Substitutions in a minibinder against a CatB-related O-acetyltransferase

The target is a CatB-related O-acetyltransferase from Pseudomonadaceae.

Target sequence: MKKNFKVYCFLRELIMLFRIYRHRWASISKRTWVVPKQSYIARDLVVGDYGFIGGGCTIYPGVTIGRFVLIAPNVSIVGADHEFNLVGVPMCFSGRQPLPATRIGDDVWIGTSSIIMVGVSIGHGSIIAAGSVVTKNVPDFAIVGGAPAKVIRYRFDTEQERNQHLKMLRKINSYGYLVRDL

Starting binder sequence: SKEEAKEFAVLVFSAGIKLVKLYLKYSKKNRKEAEKALKALKKALKAAKDGSKIFSVEEASEIFFDLVLFLLKNPDKKLADKLFNELLKIFN

Computed backbone of the complex, before any changes:
């Protein structure tokens, strides 16, 4: 397998070119693997290089994702709140706020079956534990979990390590080790 | 190695030629550009085989990806499916 690593990367990108064409995805990098099975992914999704998006995901419009993302299966990035404070008007008749922009940084890992509310910002290097419900912004390098998700701890021991990590990520322009087979 | 890169370039340029021929069989659109691509691929294949030019895996890959993007400009879903199925046969 590793002996033919460049051929493997070529085949992944080729498959992604066809997926991008078939699904009319305007801004997904061919260098990011997106499993389309049982997914609903808005055509305006922006995703940088060297990521992975598993199957069964729902991604609403207005989402921008950086490089090196790991989105496990069955993740939902959803929302569009109805107005709920109009006395005498049921919520289904109260209209909606405009769909807010959602921003996800580089090197983010979102665990399986997590729900991300649209409009949040998820910081670089953060981890969303499986099954979490994220309703508020997540700081850079935070590991969050639960429903509603709360910070459990941070990646790396020091801010210097975090800054060096981000600096090194900006230098990466090729695939590393890929654990998935085609 | 240089030998692996040569083998890869020959494979993908040969595959590209097959795809352009399939495109020309079923499409009346963009035929002059497709015929130009076919000539360029035949030249590149010859240069890779005889060693007059050495294509890296990255160079050969990007040439092939540009070809695929061109062939997919045609909105005909049936042709796009035929091209994809042919690629699966060639590389699997």
């Amino acid at each position: 397998m590793k002996k033919n690593f460049k051929v493997y990367c070529f085949l992944r990108e080729l498959i992604m070119l066809f997926r991008i064409y078939r699904h009319r995805w305007a801004s997904i990098s061919k260098r990011t693997w997106v499993v389309p099975k049982q997914s609903y992914i808005a055509r305006d999704l922006v995703v940088g290089d060297y990521g992975f998006i598993g199957g069964g995901c729902t991604i609403y419009p207005g989402v921008t994702i950086g490089r090196f993302v790991l989105i496990a299966p069955n993740v939902s990035i959803v929302g569009a709140d109805h107005e709920f404070n109009l006395v005498g008007v049921p919520m289904c008749f109260s209209g909606r706020q405009p769909l807010p922009a959602t921003r996800i940084g580089d090197d983010v890992w979102i665990g399986t079956s997590s729900i991300i509310m649209v409009g949040v910002s998820i910081g670089h290097g953060s981890i969303i534990a499986a099954g979490s419900v994220v309703t508020k912004n997540v700081p850079d390098f935070a590991i969050v979990g639960g429903a509603p998700a709360k910070v459990i701890r941070y990646r790396f021991d020091t801010e210097q390590e975090r800054n060096q990590h981000l600096k090194m990520l900006r230098k990466i322009n090729s695939y590393g080790y890929l654990v998935r087979d085609l | 190695s240089k030998e692996e890169a040569k083998e890869f370039a020959v494979l993908v340029f040969s595959a590209g030629i097959k795809l352009v021929k399939l495109y020309l069989k079923y499409s009346k659109k963009n035929r002059k550009e497709a015929e130009k691509a076919l000539k360029a691929l035949k030249k590149a294949l010859k240069a890779a085989k005889d060693g007059s030019k050495i294509f890296s895996v990255e160079e050969a890959s990007e040439i092939f990806f540009d070809l695929v993007l061109f062939l997919l400009k045609n909105p005909d879903k049936k042709l796009a499916d035929k091209l994809f199925n042919e690629l699966l046969k060639i590389f699997n």

Every structure and outcome described here is a computed prediction, and none comes from measurement.

The first mutant has tryptophan in place of the binder's Phe84, in helix 4, and ranks worse than the starting design. The substitution keeps an aromatic side chain but enlarges it. Neither design can be placed reliably on the target, so there are no contacts to explain the difference. The starting design remains the incumbent, the best design so far.

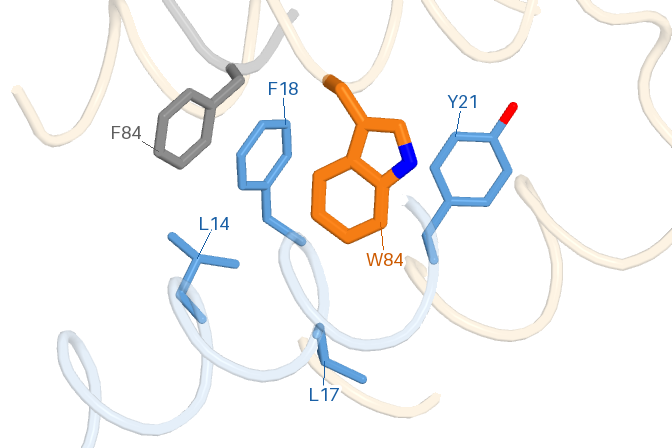
Tryptophan in place of binder Phe84, with the old side chain in gray, the new one in orange and target residues Leu14, Leu17, Phe18 and Tyr21 in blue. Each close-up shows one of several predicted models, with close polar atoms joined by dashes; some don't hold up in repeat predictions, and the text doesn't count them.

With lysine in place of Phe64 and glutamine in place of Phe65, both in helix 3, the binder ranks worse. Neighboring aromatic rings give way to a charged side chain and a polar one, which may remove surface suited to burial against a partner. The binding mode is still uncertain, however, and the effects of the two substitutions cannot be separated.

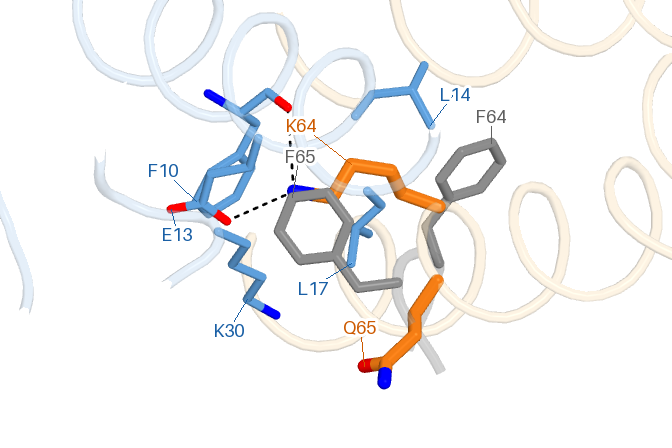
Lysine in place of binder Phe64 and glutamine in place of Phe65, with target Phe10, Glu13, Leu14, Leu17 and Lys30.

Tryptophan in place of Leu72, farther along the binder's helix 3, also ranks worse. An indole ring needs more room than leucine and has fewer ways to fit, but without a dependable model of the complex, crowding is only a guess.

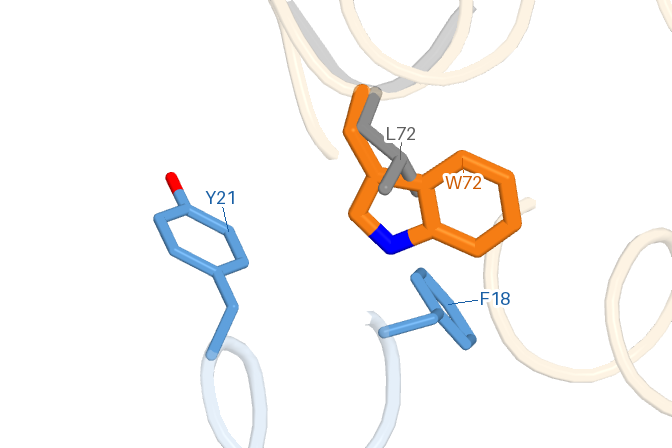
Tryptophan in place of binder Leu72, with the old binder superimposed on the new pose and target Phe18 and Tyr21 shown.

The next mutant combines tyrosine in place of Phe8, in the binder's helix 1, with valine in place of Asn74, in helix 3. It ranks worse than the incumbent. One substitution adds a hydroxyl to a ring, while the other trades an amide for a branched hydrocarbon. The binder still has no settled position on the target, and neither change can be singled out.

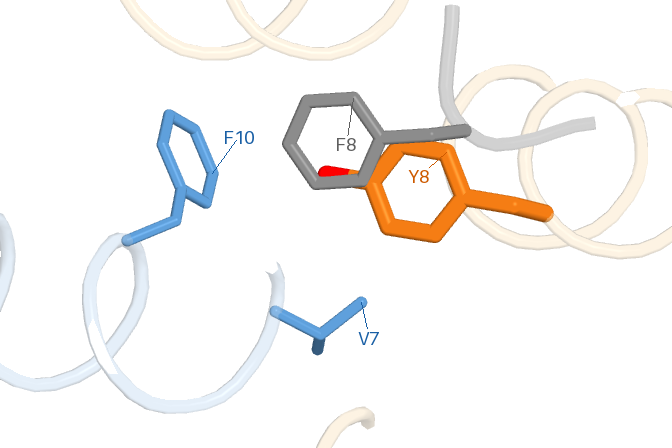
Tyrosine in place of binder Phe8, with target Val7 and Phe10.

Putting tryptophan in place of Ser61, in the binder's helix 3, gives a worse ranking. A very small polar side chain becomes the largest aromatic one, yet the added hydrophobic surface yields no well-defined complex. The cause of the decline is unresolved.

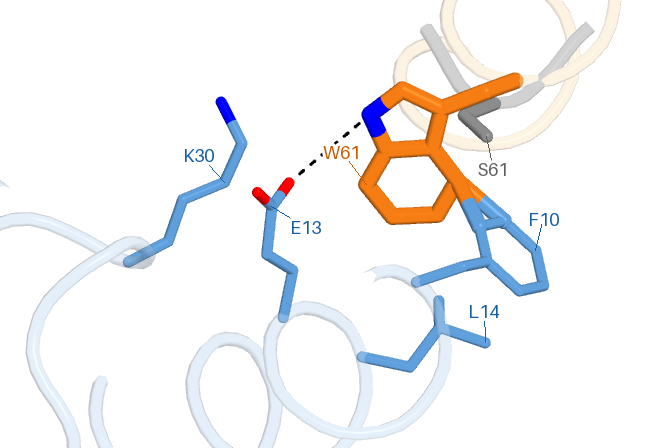
Tryptophan in place of binder Ser61, with target Phe10, Glu13, Leu14 and Lys30.

Isoleucine in place of the binder's Glu62, the next residue in helix 3, ranks worse as well. It removes a negative charge and adds a nonpolar group, but the placement remains too uncertain to interpret contacts. None of the substitutions up to here is kept.

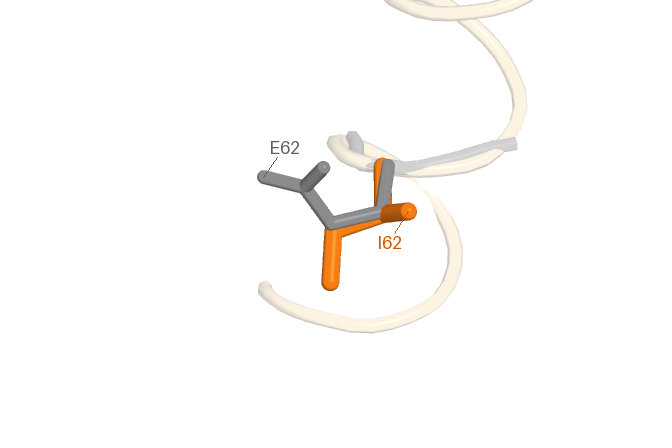
Isoleucine in place of binder Glu62, with the old binder superimposed on the new pose and no target residue near enough to draw.

With alanine in place of Pro75, in the loop between helices 3 and 4, the binder ranks far better. The complex can now be modelled with confidence, although the alanine makes no consistent contact with the target, so its contacts do not explain the gain. Proline restricts the backbone and lacks an amide hydrogen, and removing it may let the loop and flanking helices settle into a more suitable arrangement. This mutant becomes the incumbent, and Ala75 is carried forward.

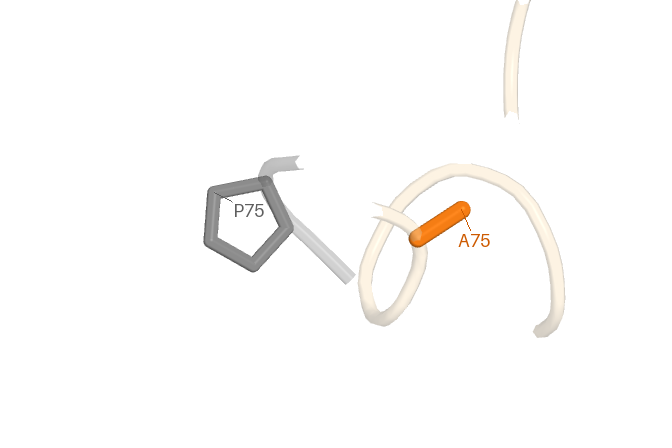
Alanine in place of binder Pro75, with the old binder superimposed on the new pose and no target residue within drawing range.

Threonine in place of Phe65, in the binder's helix 3, ranks far worse than this new incumbent. The phenylalanine lies against the target's Phe10, Glu13, Leu14, Leu17 and Lys30, and with threonine the binder loses its defined position. A broad ring suits such a patch, because it can cover hydrophobic residues along with the carbon stems of charged ones. Threonine is probably too short and too polar to do the same.

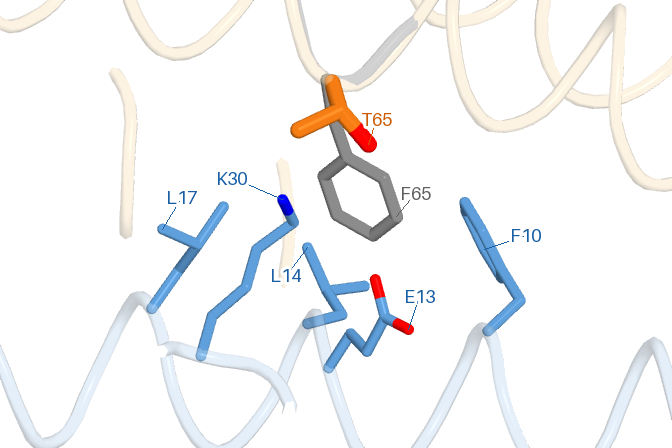
Threonine in place of binder Phe65, with the mutant superimposed on the earlier pose beside target Phe10, Glu13, Leu14, Leu17 and Lys30.

Lysine in place of Leu69, one turn along the same binder helix, ranks far better. The leucine only grazes the target's Leu17, whereas the lysine rests against it, despite bringing a positive charge near the target's Lys30. Elsewhere, binder Phe64 gains contact with target Leu14, and binder Glu62 forms a salt bridge with target Lys30 while approaching the similarly charged target Glu13. The long carbon stem of lysine and a closer seating of the helix plausibly outweigh the repulsions. Lys69 joins Ala75 in the incumbent.

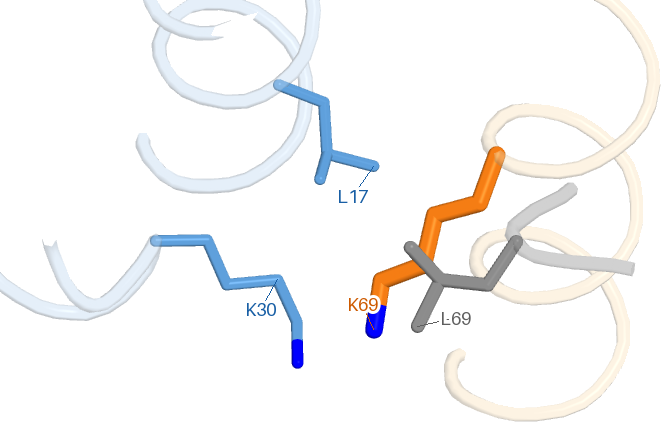
Lysine in place of binder Leu69, with target Leu17 and Lys30.

A mutant with aspartate in place of Ala5, in the binder's helix 1, and threonine in place of Phe65 ranks far worse. Position 5 has no lasting contact with the target in either form. Thr65 merely brushes the target's Phe10, Leu14, Leu17 and Lys30, and binder Glu62 loses its salt bridges to target Lys30 and Arg31, along with its proximity to Glu13. In helix 4, binder Asp81 gains a salt bridge to target Arg22, and binder Phe84 and Leu88 meet target Ile15, but these do not compensate. Since threonine alone was very damaging earlier, it is the likelier cause, though a cost from Asp5 cannot be excluded.

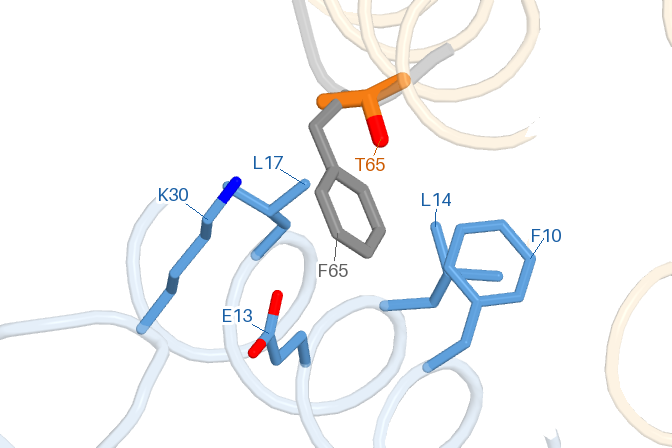
Threonine in place of binder Phe65, with target Phe10, Glu13, Leu14, Leu17 and Lys30.

Glycine in place of the binder's Ser61 leaves the design ranking far worse. Serine sits against the target's Phe10, which glycine hardly reaches, and binder Val68 loses its contact with target Leu14. A hydrogen bond appears between binder Glu4 and target Asn4 without rescuing the result. Glycine probably both removes useful packing and loosens helix 3. Tryptophan also ranked worse here, in the starting design, so the position may call for a small side chain.

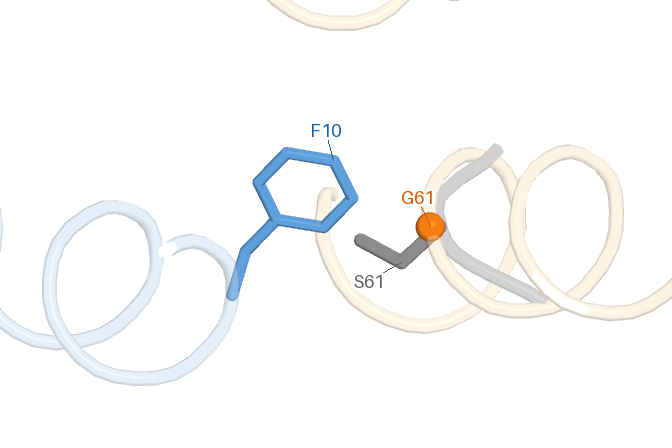
Glycine in place of binder Ser61, with target Phe10.

Lysine in place of the binder's Phe64, now as a single substitution, ranks far worse. In the incumbent this helix 3 ring presses against the target's Phe10 and Leu14, while the mutant has no reliable binding mode. The likely difficulty is placing a charge against nonpolar residues that offer nothing to replace the water around it.

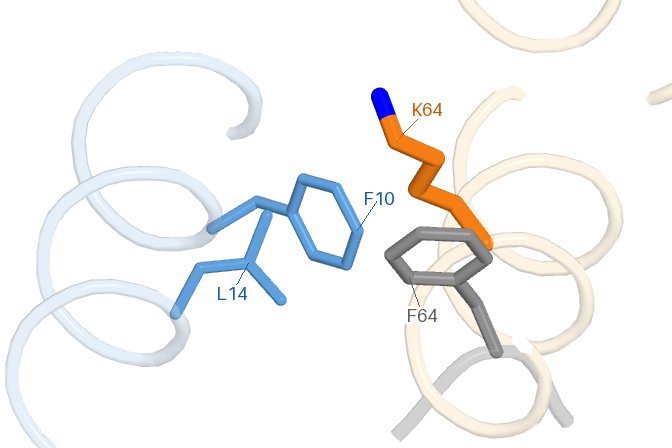
Lysine in place of binder Phe64, with target Phe10 and Leu14.

With arginine in place of Lys77, in the binder's helix 4, the ranking is essentially unchanged. The lysine makes only glancing contact with the target's Tyr21, and the arginine lies near the target's Arg22, another positive charge. Neither appears to contribute much, and the incumbent stays as it is.

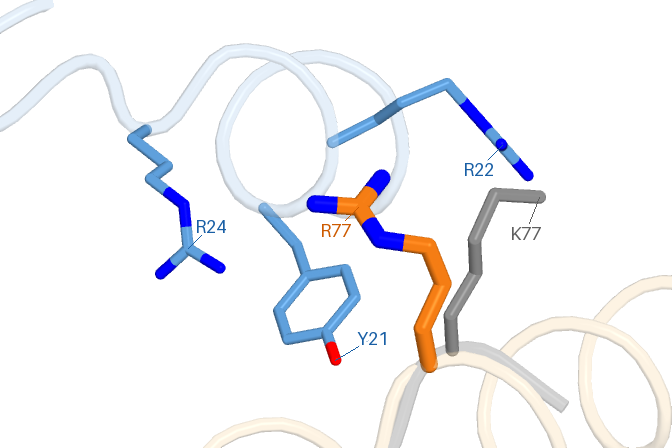
Arginine in place of binder Lys77, with target Tyr21, Arg22 and Arg24.

Valine in place of Phe64, together with arginine in place of Lys77, makes the binder rank better. Valine keeps the contact with target Phe10 but gives up Leu14, and Arg77 again lies near target Arg22. Binder Phe8 now meets target Lys6, binder Leu11 meets target Val7, and binder Asp81 forms a salt bridge with target Arg22. Binder Glu62 is no longer close to target Glu13, while binder Phe91 loses contact with target Leu14. Because arginine alone made little difference, valine probably drives the gain, although it may depend on the pairing. A smaller side chain that stays nonpolar, unlike lysine, could let helix 1 approach the target more closely. Both substitutions are carried forward.

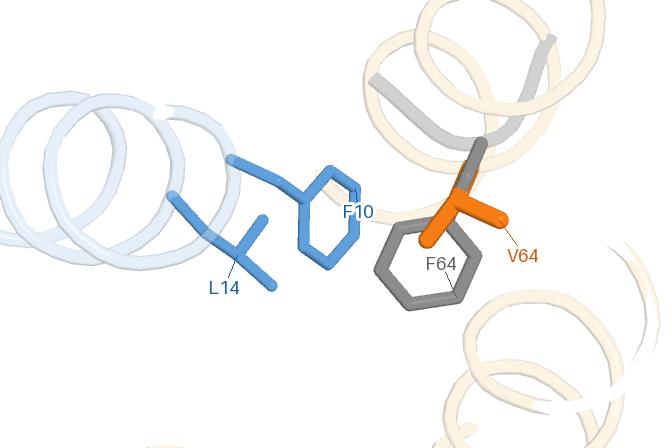
Valine in place of binder Phe64, with target Phe10 and Leu14.

Alanine in place of the binder's Phe65, combined with arginine in place of Leu83 in helix 4, ranks far worse. In the incumbent, Phe65 covers the target patch around Phe10, Leu14 and Leu17, and Leu83 lies against target Phe18. The mutant can no longer be positioned with confidence. Losing the ring fits the earlier threonine results, but a charge beside target Phe18 could also be costly, and their shares are unknown. Neither substitution is kept.

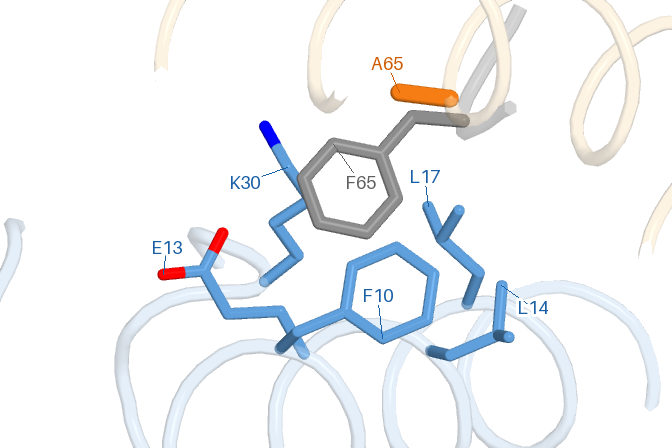
Alanine in place of binder Phe65, with the mutant superimposed on the earlier pose beside target Phe10, Glu13, Leu14, Leu17 and Lys30.

The best design overall carries Val64, Lys69, Ala75 and Arg77. It ranks far better than the starting design, and its interface is predicted with confidence.

Final binder sequence: SKEEAKEFAVLVFSAGIKLVKLYLKYSKKNRKEAEKALKALKKALKAAKDGSKIFSVEEASEIVFDLVKFLLKNADRKLADKLFNELLKIFN

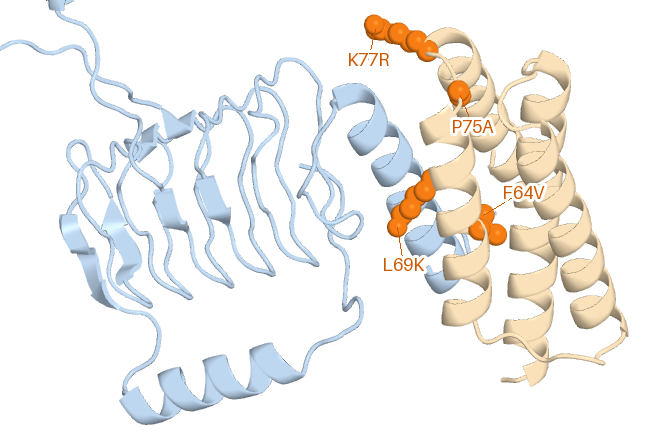
The whole final complex, with the target in pale blue, the binder in pale orange and the side chains that differ from the start as orange spheres.

The predictions favor a binder that covers the target's hydrophobic helical surface, from Val7 to Tyr21, with mostly nonpolar side chains. In binder helix 3, Phe65 spans target Phe10, Leu14 and Leu17, Ser61 and Val64 meet target Phe10, and Val68 and Leu72 extend the coverage toward target Phe18 and Tyr21. Binder Phe8, Leu11 and Val12 in helix 1 cover the region around target Val7 and Phe10. Binder Ala80, Leu83, Phe84, Leu87 and Phe91 in helix 4 run along the surface from target Tyr21 back to Val7. Polar contacts include the salt bridge from binder Asp81 to target Arg22 and, in the final model, a hydrogen bond from the backbone of binder Ala75 to target Tyr21. Many of these contacts have not been tested individually.

The best-supported preferences in the binder are a large aromatic ring at 65, a compact hydrophobic residue at 64, a small side chain such as serine at 61, lysine over leucine at 69 to reach target Leu17, and alanine over proline at 75. Position 77 appears to accept either lysine or arginine. The predictions disfavor shrinking Phe65, placing lysine at 64 or using glycine at 61. They also disfavor tryptophan at 61, 72 and 84, although that evidence comes only from designs with no settled binding mode.